A phenylalanine on a target loop lies against both helices of the 63-residue starting minibinder. The target is an ABC transporter substrate-binding protein from Polaromonas sp. All structures and binding effects here are computed, and none is an experimental measurement.

Target sequence: MKKRFALKLIAACAITVSASTGFAQDVIKIANIVELSGGGATAGTNFKNGVELAVKEINSAGGILGKKIQTVTTDTQSNPGVAKGLTQKAIDDGVFAIFGPVFSGSIMVSMAESRRAEVPNFTGGE

Starting binder: MARRRRRREYEEKLIILRELGTKVLKRKFPEAFEGDPEFGREYVRNFERQFKEELEYLEERIR

This is the structural model for those sequences.
Amino acid sequence: MKKRFALKLIAACAITVSASTGFAQDVIKIANIVELSGGGATAGTNFKNGVELAVKEINSAGGILGKKIQTVTTDTQSNPGVAKGLTQKAIDDGVFAIFGPVFSGSIMVSMAESRRAEVPNFTGGE
Amino acid sequence: MARRRRRREYEEKLIILRELGTKVLKRKFPEAFEGDPEFGREYVRNFERQFKEELEYLEERIR
């Protein structure tokens, strides 16, 4: 019933430098695989912009688990074959997650690749 | 042994995914679809569904 002041002092002391700066620069890589040209360009660009706004907020707050988000944005040209190749490359590059595409034909081939690789893929549709 | 390492891996993925998806959803995604807010709301609904499914998958692997 009277161990009040010692606990406060210890808590204040523990903060100092335990896990602050000097951490290795690991990043969380994500891919934006979206329509930036062709028939889907408006939808794909808007989808990309939403992701980039969120990434900017996350990085400004210090990242997640001390890791910043690194994004790589690529243009499917509204073409499913291009989307497939870009998805395969992103997987090979070790991305944590893939955002896009938004057109159904491109979604189908992108999700087939990402599901096989067990990489989360968040598209604009199903 | 392998189960404990796999569980920690899934837990880390869950933390990262929750923060990433929450910030994406909460960052005025409909406003990023300038001039067409109904179109933006449709994409947000589809994204929310897929995000929820992925979270549930990871949560099952942790349990």

That phenylalanine is Phe122. Edits always refer to the binder, as do residues not marked as the target's.

The first round, p.Leu20Asp, is predicted to diminish binding sharply. Leu20, in the first helix, rests on the target's Phe99, whereas the variant has no reliable pose. Burying a carboxylate against a nonpolar surface probably costs too much, and the starting design is kept.

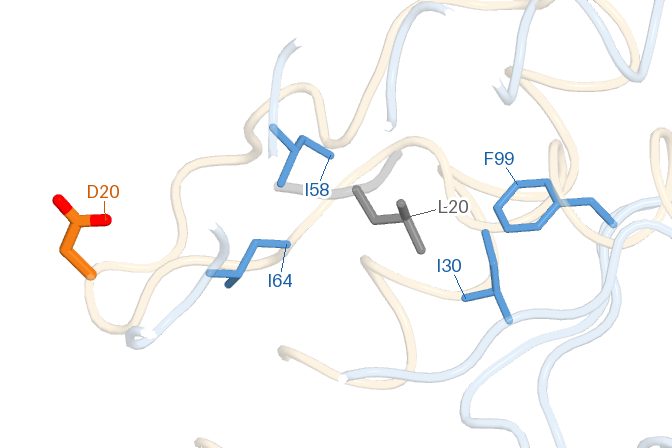
p.Leu20Asp overlaid on the earlier pose, with the old side chain gray, the new one orange and target Ile30, Ile58, Ile64 and Phe99 blue. Here and below, any dashes link polar atoms that lie close in one sampled model; some don't hold up in repeat predictions, and the text doesn't count them.

Combining p.Lys13Ser, p.Phe33Leu, p.Phe39Glu and p.Tyr43Leu comes out behind in the prediction. The original residues touch the target's Phe96, Asn46, Ala43 and, through Tyr43, Val102 and Gly124. Shrinking them all may remove too much surface, though the variant's placement is uncertain.

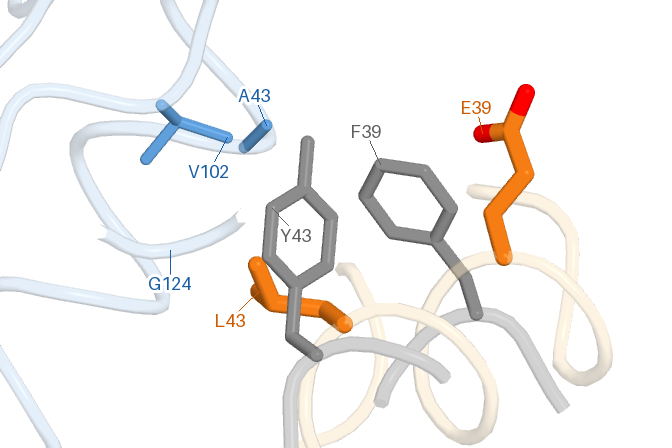
p.Tyr43Leu and p.Phe39Glu with target Ala43, Val102 and Gly124.

With p.Ile16Ala, p.Arg27Pro, p.Phe33Arg and p.Tyr43Trp, the design is expected to be a much weaker binder. No dependable pose emerges. Alanine could hardly fill Ile16's place among the target's Ile28, Ile64, Leu65 and Phe96, while proline may distort the first helix and cannot replace Arg27's salt bridge to target Glu57.

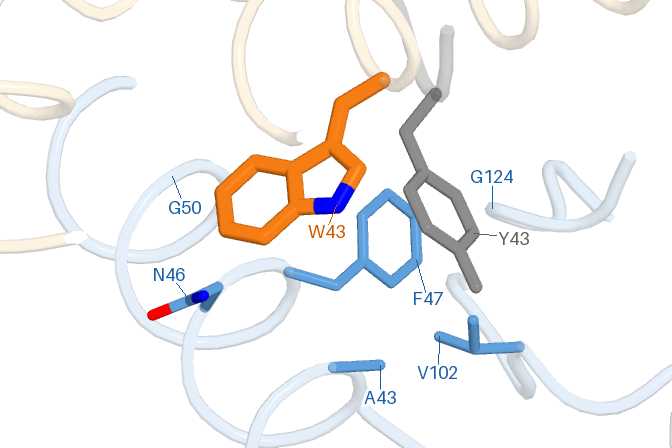
p.Tyr43Trp with target Ala43, Phe47, Val102 and Gly124.

On its own, p.Glu54His is predicted to boost binding. This second-helix position still touches the target's Pro120 and Phe122, but now also hydrogen-bonds to the backbone of target Asn121, and Tyr57 gains a hydrogen bond to target Glu118. A ring that can donate a hydrogen bond seems to suit this loop better than an acid. This becomes the best design so far.

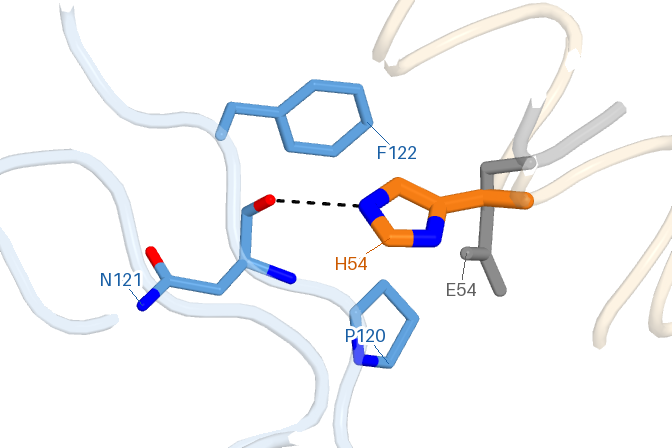
p.Glu54His with target Pro120, Asn121 and Phe122.

The set p.Glu12Met, p.Leu20Thr, p.Ala32Lys and p.Arg61Tyr is expected to reduce affinity greatly. Ala32 and Arg61 have little or no target contact, while Glu12 lies on the target's Leu65 and Leu20 on its Phe96 and Phe99. The variant cannot be placed reliably, but the smaller, more polar threonine is a plausible cause.

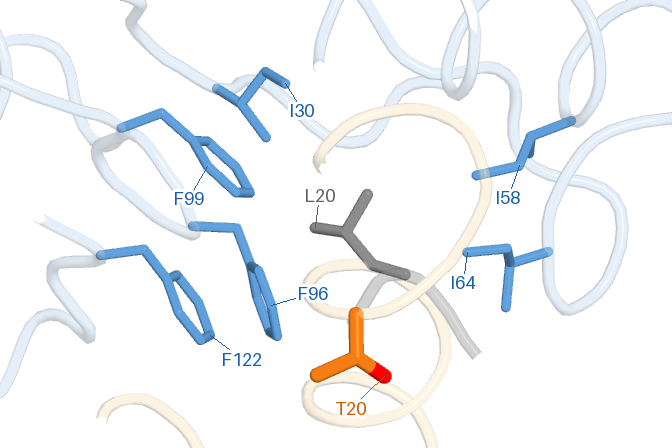
p.Leu20Thr overlaid on the earlier pose, near target Phe96 and Phe99.

Together, p.Glu19Met, p.Lys23Arg and p.Phe51Gly come out behind in the prediction. Met19 keeps the contact with target Ile64, but Arg23 leaves target Ile58, and Gly51 scarcely reaches target Phe122. Leu20 also shifts from the target's Phe99 to its Ile64. Glycine probably both leaves a gap and loosens the second helix.

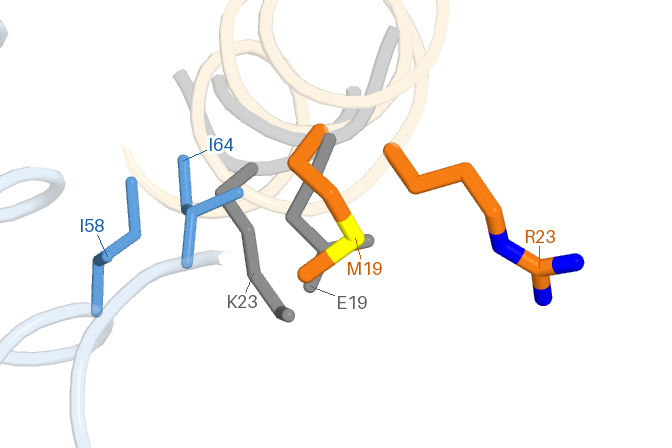
p.Glu19Met and p.Lys23Arg with target Ile58 and Ile64.

A round of p.Lys13Glu, p.Leu17Asp, p.Phe33Tyr and p.Tyr57Phe is predicted to diminish binding severely. The pose is unresolved, so the explanation rests on the old contacts. Aspartate would put charge where Leu17 meets the target's Phe96, Pro120 and Phe122, and Phe57 lacks the hydroxyl for bonding to target Glu118.

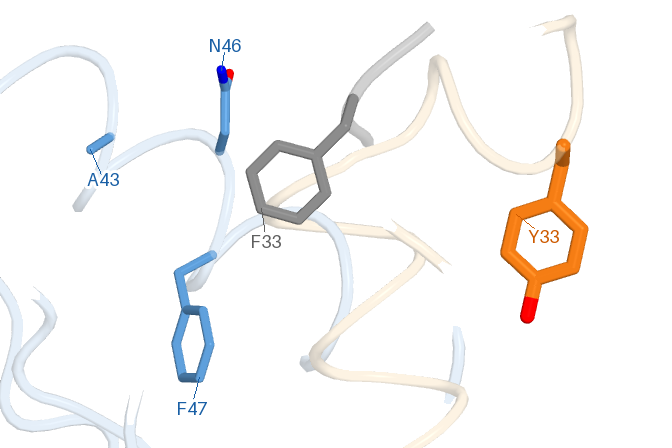
p.Phe33Tyr overlaid on the earlier pose, near target Ala43, Asn46 and Phe47.

The edits p.Lys28Phe, p.Pro37Tyr and p.Phe47Tyr are expected to enhance affinity, and all are carried forward. Lys28 has no lasting contact, whereas Phe28 settles against the target's Phe47, Gly50 and Val51, where glycine leaves room for a ring. Tyr37 stays clear of the target, and Tyr47 keeps target Phe122 but loses target Phe99. Phe28 is the likeliest contributor, though it is not tested alone.

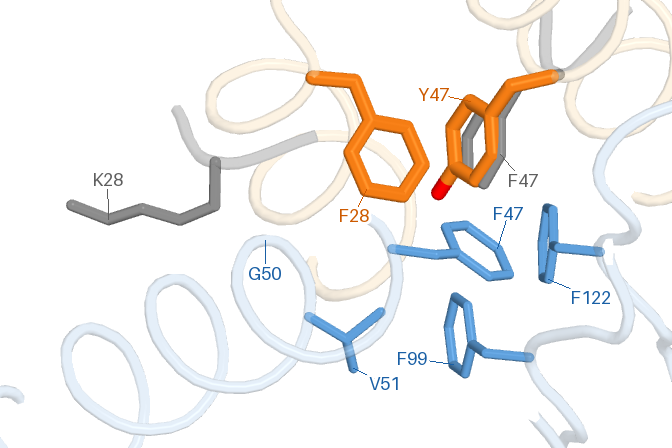
p.Lys28Phe and p.Phe47Tyr, with the old binder overlaid on the new pose, near target Phe47, Gly50, Val51 and Phe122.

Pairing p.Ile16Leu with p.Glu19Tyr comes out far behind in the prediction, with no trustworthy pose. Leucine branches differently from isoleucine and may fit poorly among the target's Ile28, Ile64, Leu65 and Phe96. Alternatively, tyrosine may crowd target Ile64, which Glu19 touches.

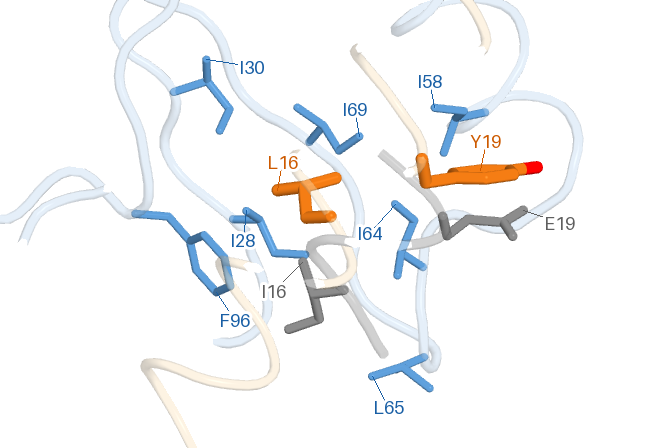
p.Ile16Leu and p.Glu19Tyr with target Ile28, Ile64, Leu65 and Phe96.

A design bearing p.Glu11Ile, p.Tyr43Met, p.Tyr47Phe and p.His54Tyr is expected to be a weaker binder. Ile11 makes no contact, Met43 and the binder's Phe47 add packing, and Tyr54 preserves histidine's contacts. The cost may lie elsewhere, as Leu17 loses target Pro120, Leu20 loses target Phe96, and Tyr57 loses its hydrogen bond to target Glu118.

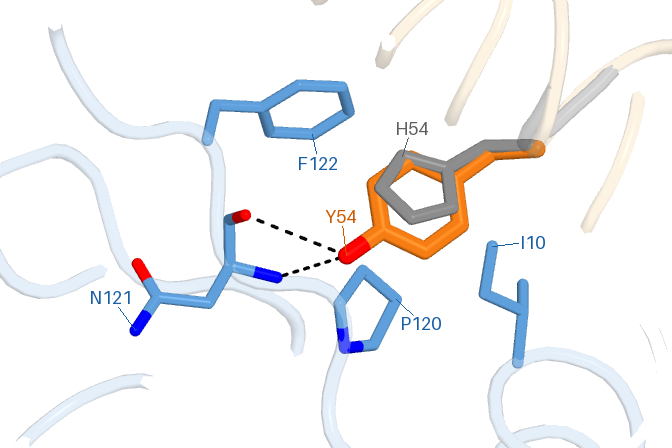
p.His54Tyr, with the old binder overlaid on the new pose, near target Pro120, Asn121 and Phe122.

Making p.Phe39Trp and p.Tyr47Leu is predicted to diminish binding. Trp39, in the loop, finds no steady partner, while Leu47 keeps target Phe122 and adds target Phe47. However, Val24, Arg27 and Ala32 lose contacts with the target's Val51, Gly50 and Asn46, respectively, suggesting that the first helix sits less snugly.

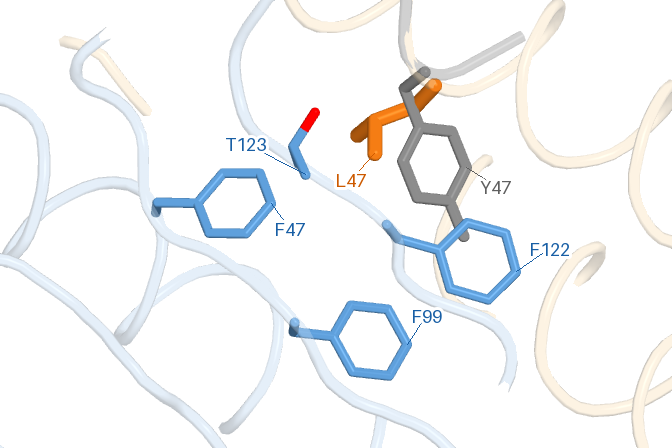
p.Tyr47Leu with target Phe47, Phe99 and Phe122.

The single edit p.Gln50Val is expected to reduce affinity. Gln50 lies on the target's Phe122 and hydrogen-bonds to both the backbone and side chain of its Thr123. Valine, short and nonpolar, only grazes this loop. New hydrogen bonds from Tyr43 to the target's Pro101 and Thr123 apparently fail to compensate.

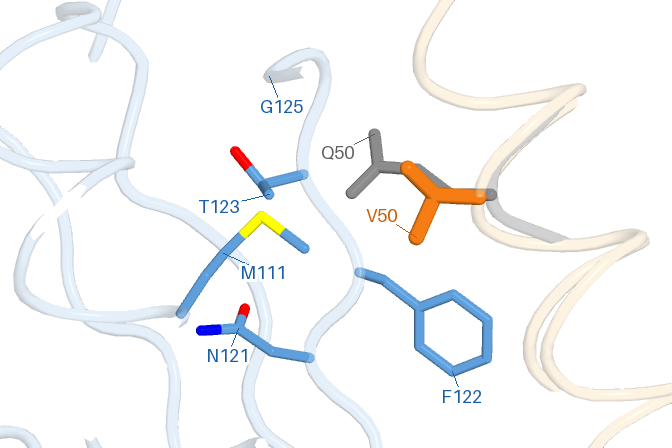
p.Gln50Val with target Phe122, Thr123 and Gly125.

Introducing p.Lys13Tyr, p.Leu20Ile, p.Asn46His and p.Gln50Tyr leaves the design far behind in the prediction. No credible pose is found. Losing the Gln50 amide may again matter, as may reshaping the Leu20 contact with the target's Phe96 and Phe99 or adding bulk against its Gly125 at position 46.

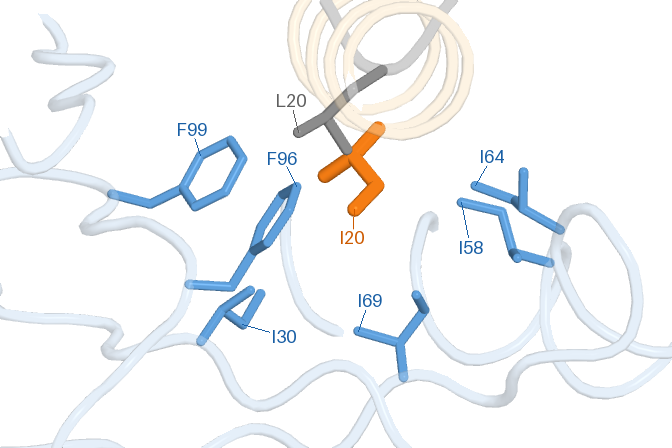
p.Leu20Ile with target Ile30, Ile58, Phe96 and Phe99.

The pair p.Arg27Val and p.Pro30Arg is predicted to boost binding. Val27 retains the packing against the target's Gly50, Leu53 and Ala54, and the salt bridge to target Glu57 passes to position 30, previously out of contact. Dividing packing and charge pairing between separate residues may serve both better, and removing proline may steady the helix. Both edits join the best design so far.

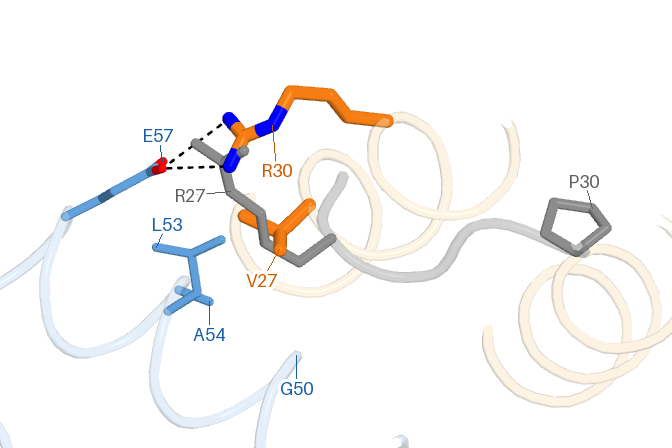
p.Arg27Val and p.Pro30Arg with target Gly50, Leu53, Ala54 and Glu57.

Applying p.Leu17Trp, p.Glu19Leu, p.Val27Gln and p.Phe51Met is expected to reduce affinity substantially. Positions 19 and 27 keep their partners, but Trp17 trades the target's Phe96 and Pro120 for its Ala97 and Phe99, and Met51 only brushes target Phe122. Ile16 and Leu20 lose contacts and the Arg30 salt bridge disappears, perhaps because tryptophan's bulk displaces the first helix.

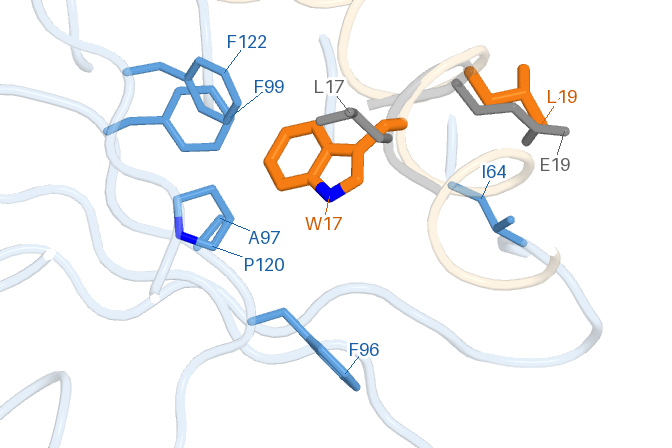
p.Leu17Trp and p.Glu19Leu, with the old binder overlaid on the new pose, near target Ile64, Phe96, Phe99 and Phe122.

With p.Arg4Glu, p.Glu38Lys, p.Tyr43Met and p.Phe51Leu, the design comes out ahead in the prediction, and all four are kept. Met43 still meets the target's Phe47 and Gly124, and Leu51 its Phe122. Glu4 is out of contact, and Lys38 just reaches target Asn46. The contacts do not explain the gain, and Met43 also appears in an earlier losing combination.

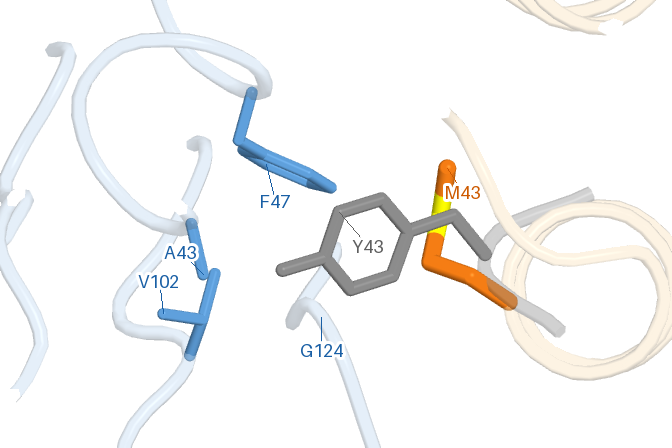
p.Tyr43Met with target Ala43, Phe47, Val102 and Gly124.

The charge reversal p.Arg45Glu is predicted to leave binding about the same. Neither side chain engages the target steadily, which probably explains the indifference, and Arg45 stays.

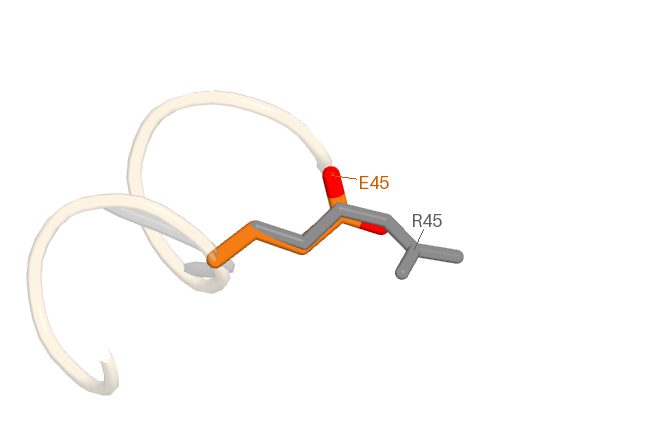
p.Arg45Glu, with no target residue near enough to draw.

A variant with p.Glu31Val, p.Tyr47Phe and p.His54Arg is expected to be a weaker binder. Position 47 keeps its contacts, but Val31 loses target Leu53 and Arg54 loses the hydrogen bond to target Asn121. Asn46 and Gln50 also give up bonds to the backbone of the target's Thr123 and Gly125, respectively, suggesting a looser hold on that loop.

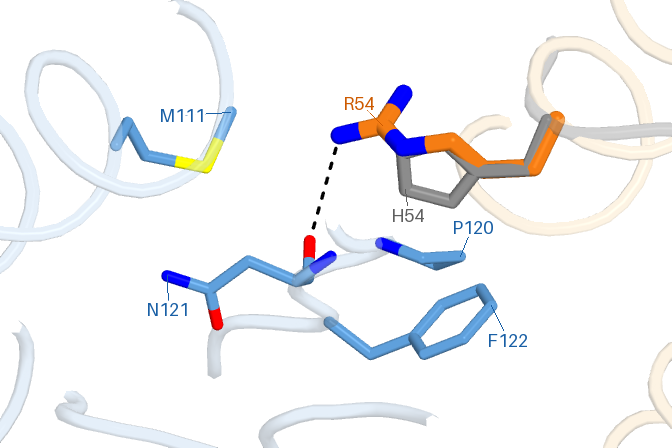
p.His54Arg with target Pro120, Asn121 and Phe122.

The combination p.Glu9Met, p.Tyr10Leu, p.Leu20Ser and p.Tyr37Glu comes out behind in the prediction. Positions 9 and 10 have little contact to lose. Ser20, however, leaves the target's Phe96 and Phe99, and Glu37 drops the contact that Tyr37 has by now made with target Asn49. Lost packing is the likely cause.

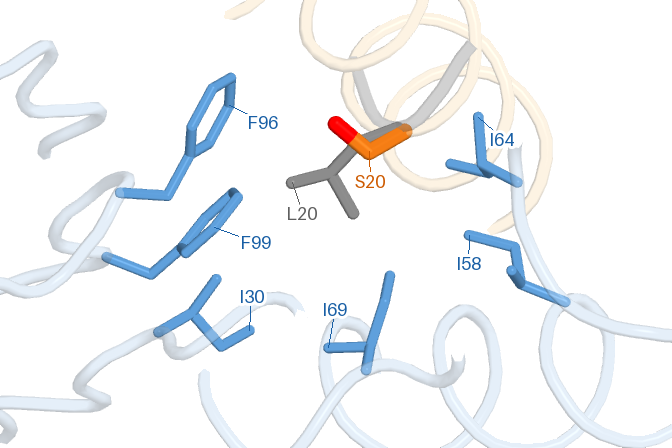
p.Leu20Ser with target Ile58, Ile64, Phe96 and Phe99.

The best design overall carries p.Arg4Glu, p.Arg27Val, p.Lys28Phe, p.Pro30Arg, p.Pro37Tyr, p.Glu38Lys, p.Tyr43Met, p.Phe47Tyr, p.Phe51Leu and p.Glu54His. It is expected to be a much stronger binder than the start, and its interface is modelled with confidence.

Final binder: MARERRRREYEEKLIILRELGTKVLKVFFREAFEGDYKFGREMVRNYERQLKEHLEYLEERIR

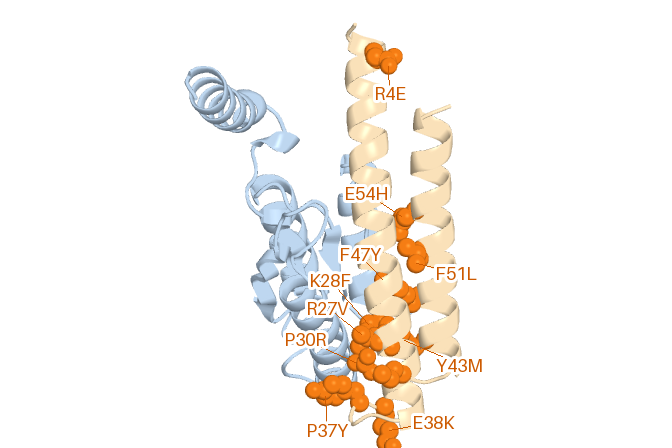
The final complex, with the target pale blue, the binder pale orange and side chains that differ from the start as orange spheres.

For this target, the predictions favor a first helix with Ile16, Leu17 and Leu20 against the nonpolar surface formed by the target's Ile28, Ile64, Leu65, Phe96, Phe99 and Phe122. Every variant altering these positions falls behind, even with similar side chains, although only p.Leu20Asp is tested alone. Further along, the favored arrangement is compact Val27 and aromatic Phe28 around target Gly50, with positive Arg30 facing target Glu57.

On the second helix, the predictions favor Tyr47 and Leu51 packing against target Phe122, with hydrogen-bonding side chains along its loop: Asn46, Tyr57 and especially Gln50 and His54, each supported by a single-edit round. They argue against charge at position 20 and a short nonpolar residue at 50. More tentatively, they also disfavor charge or extra bulk at 17, proline at 27 and glycine at 51.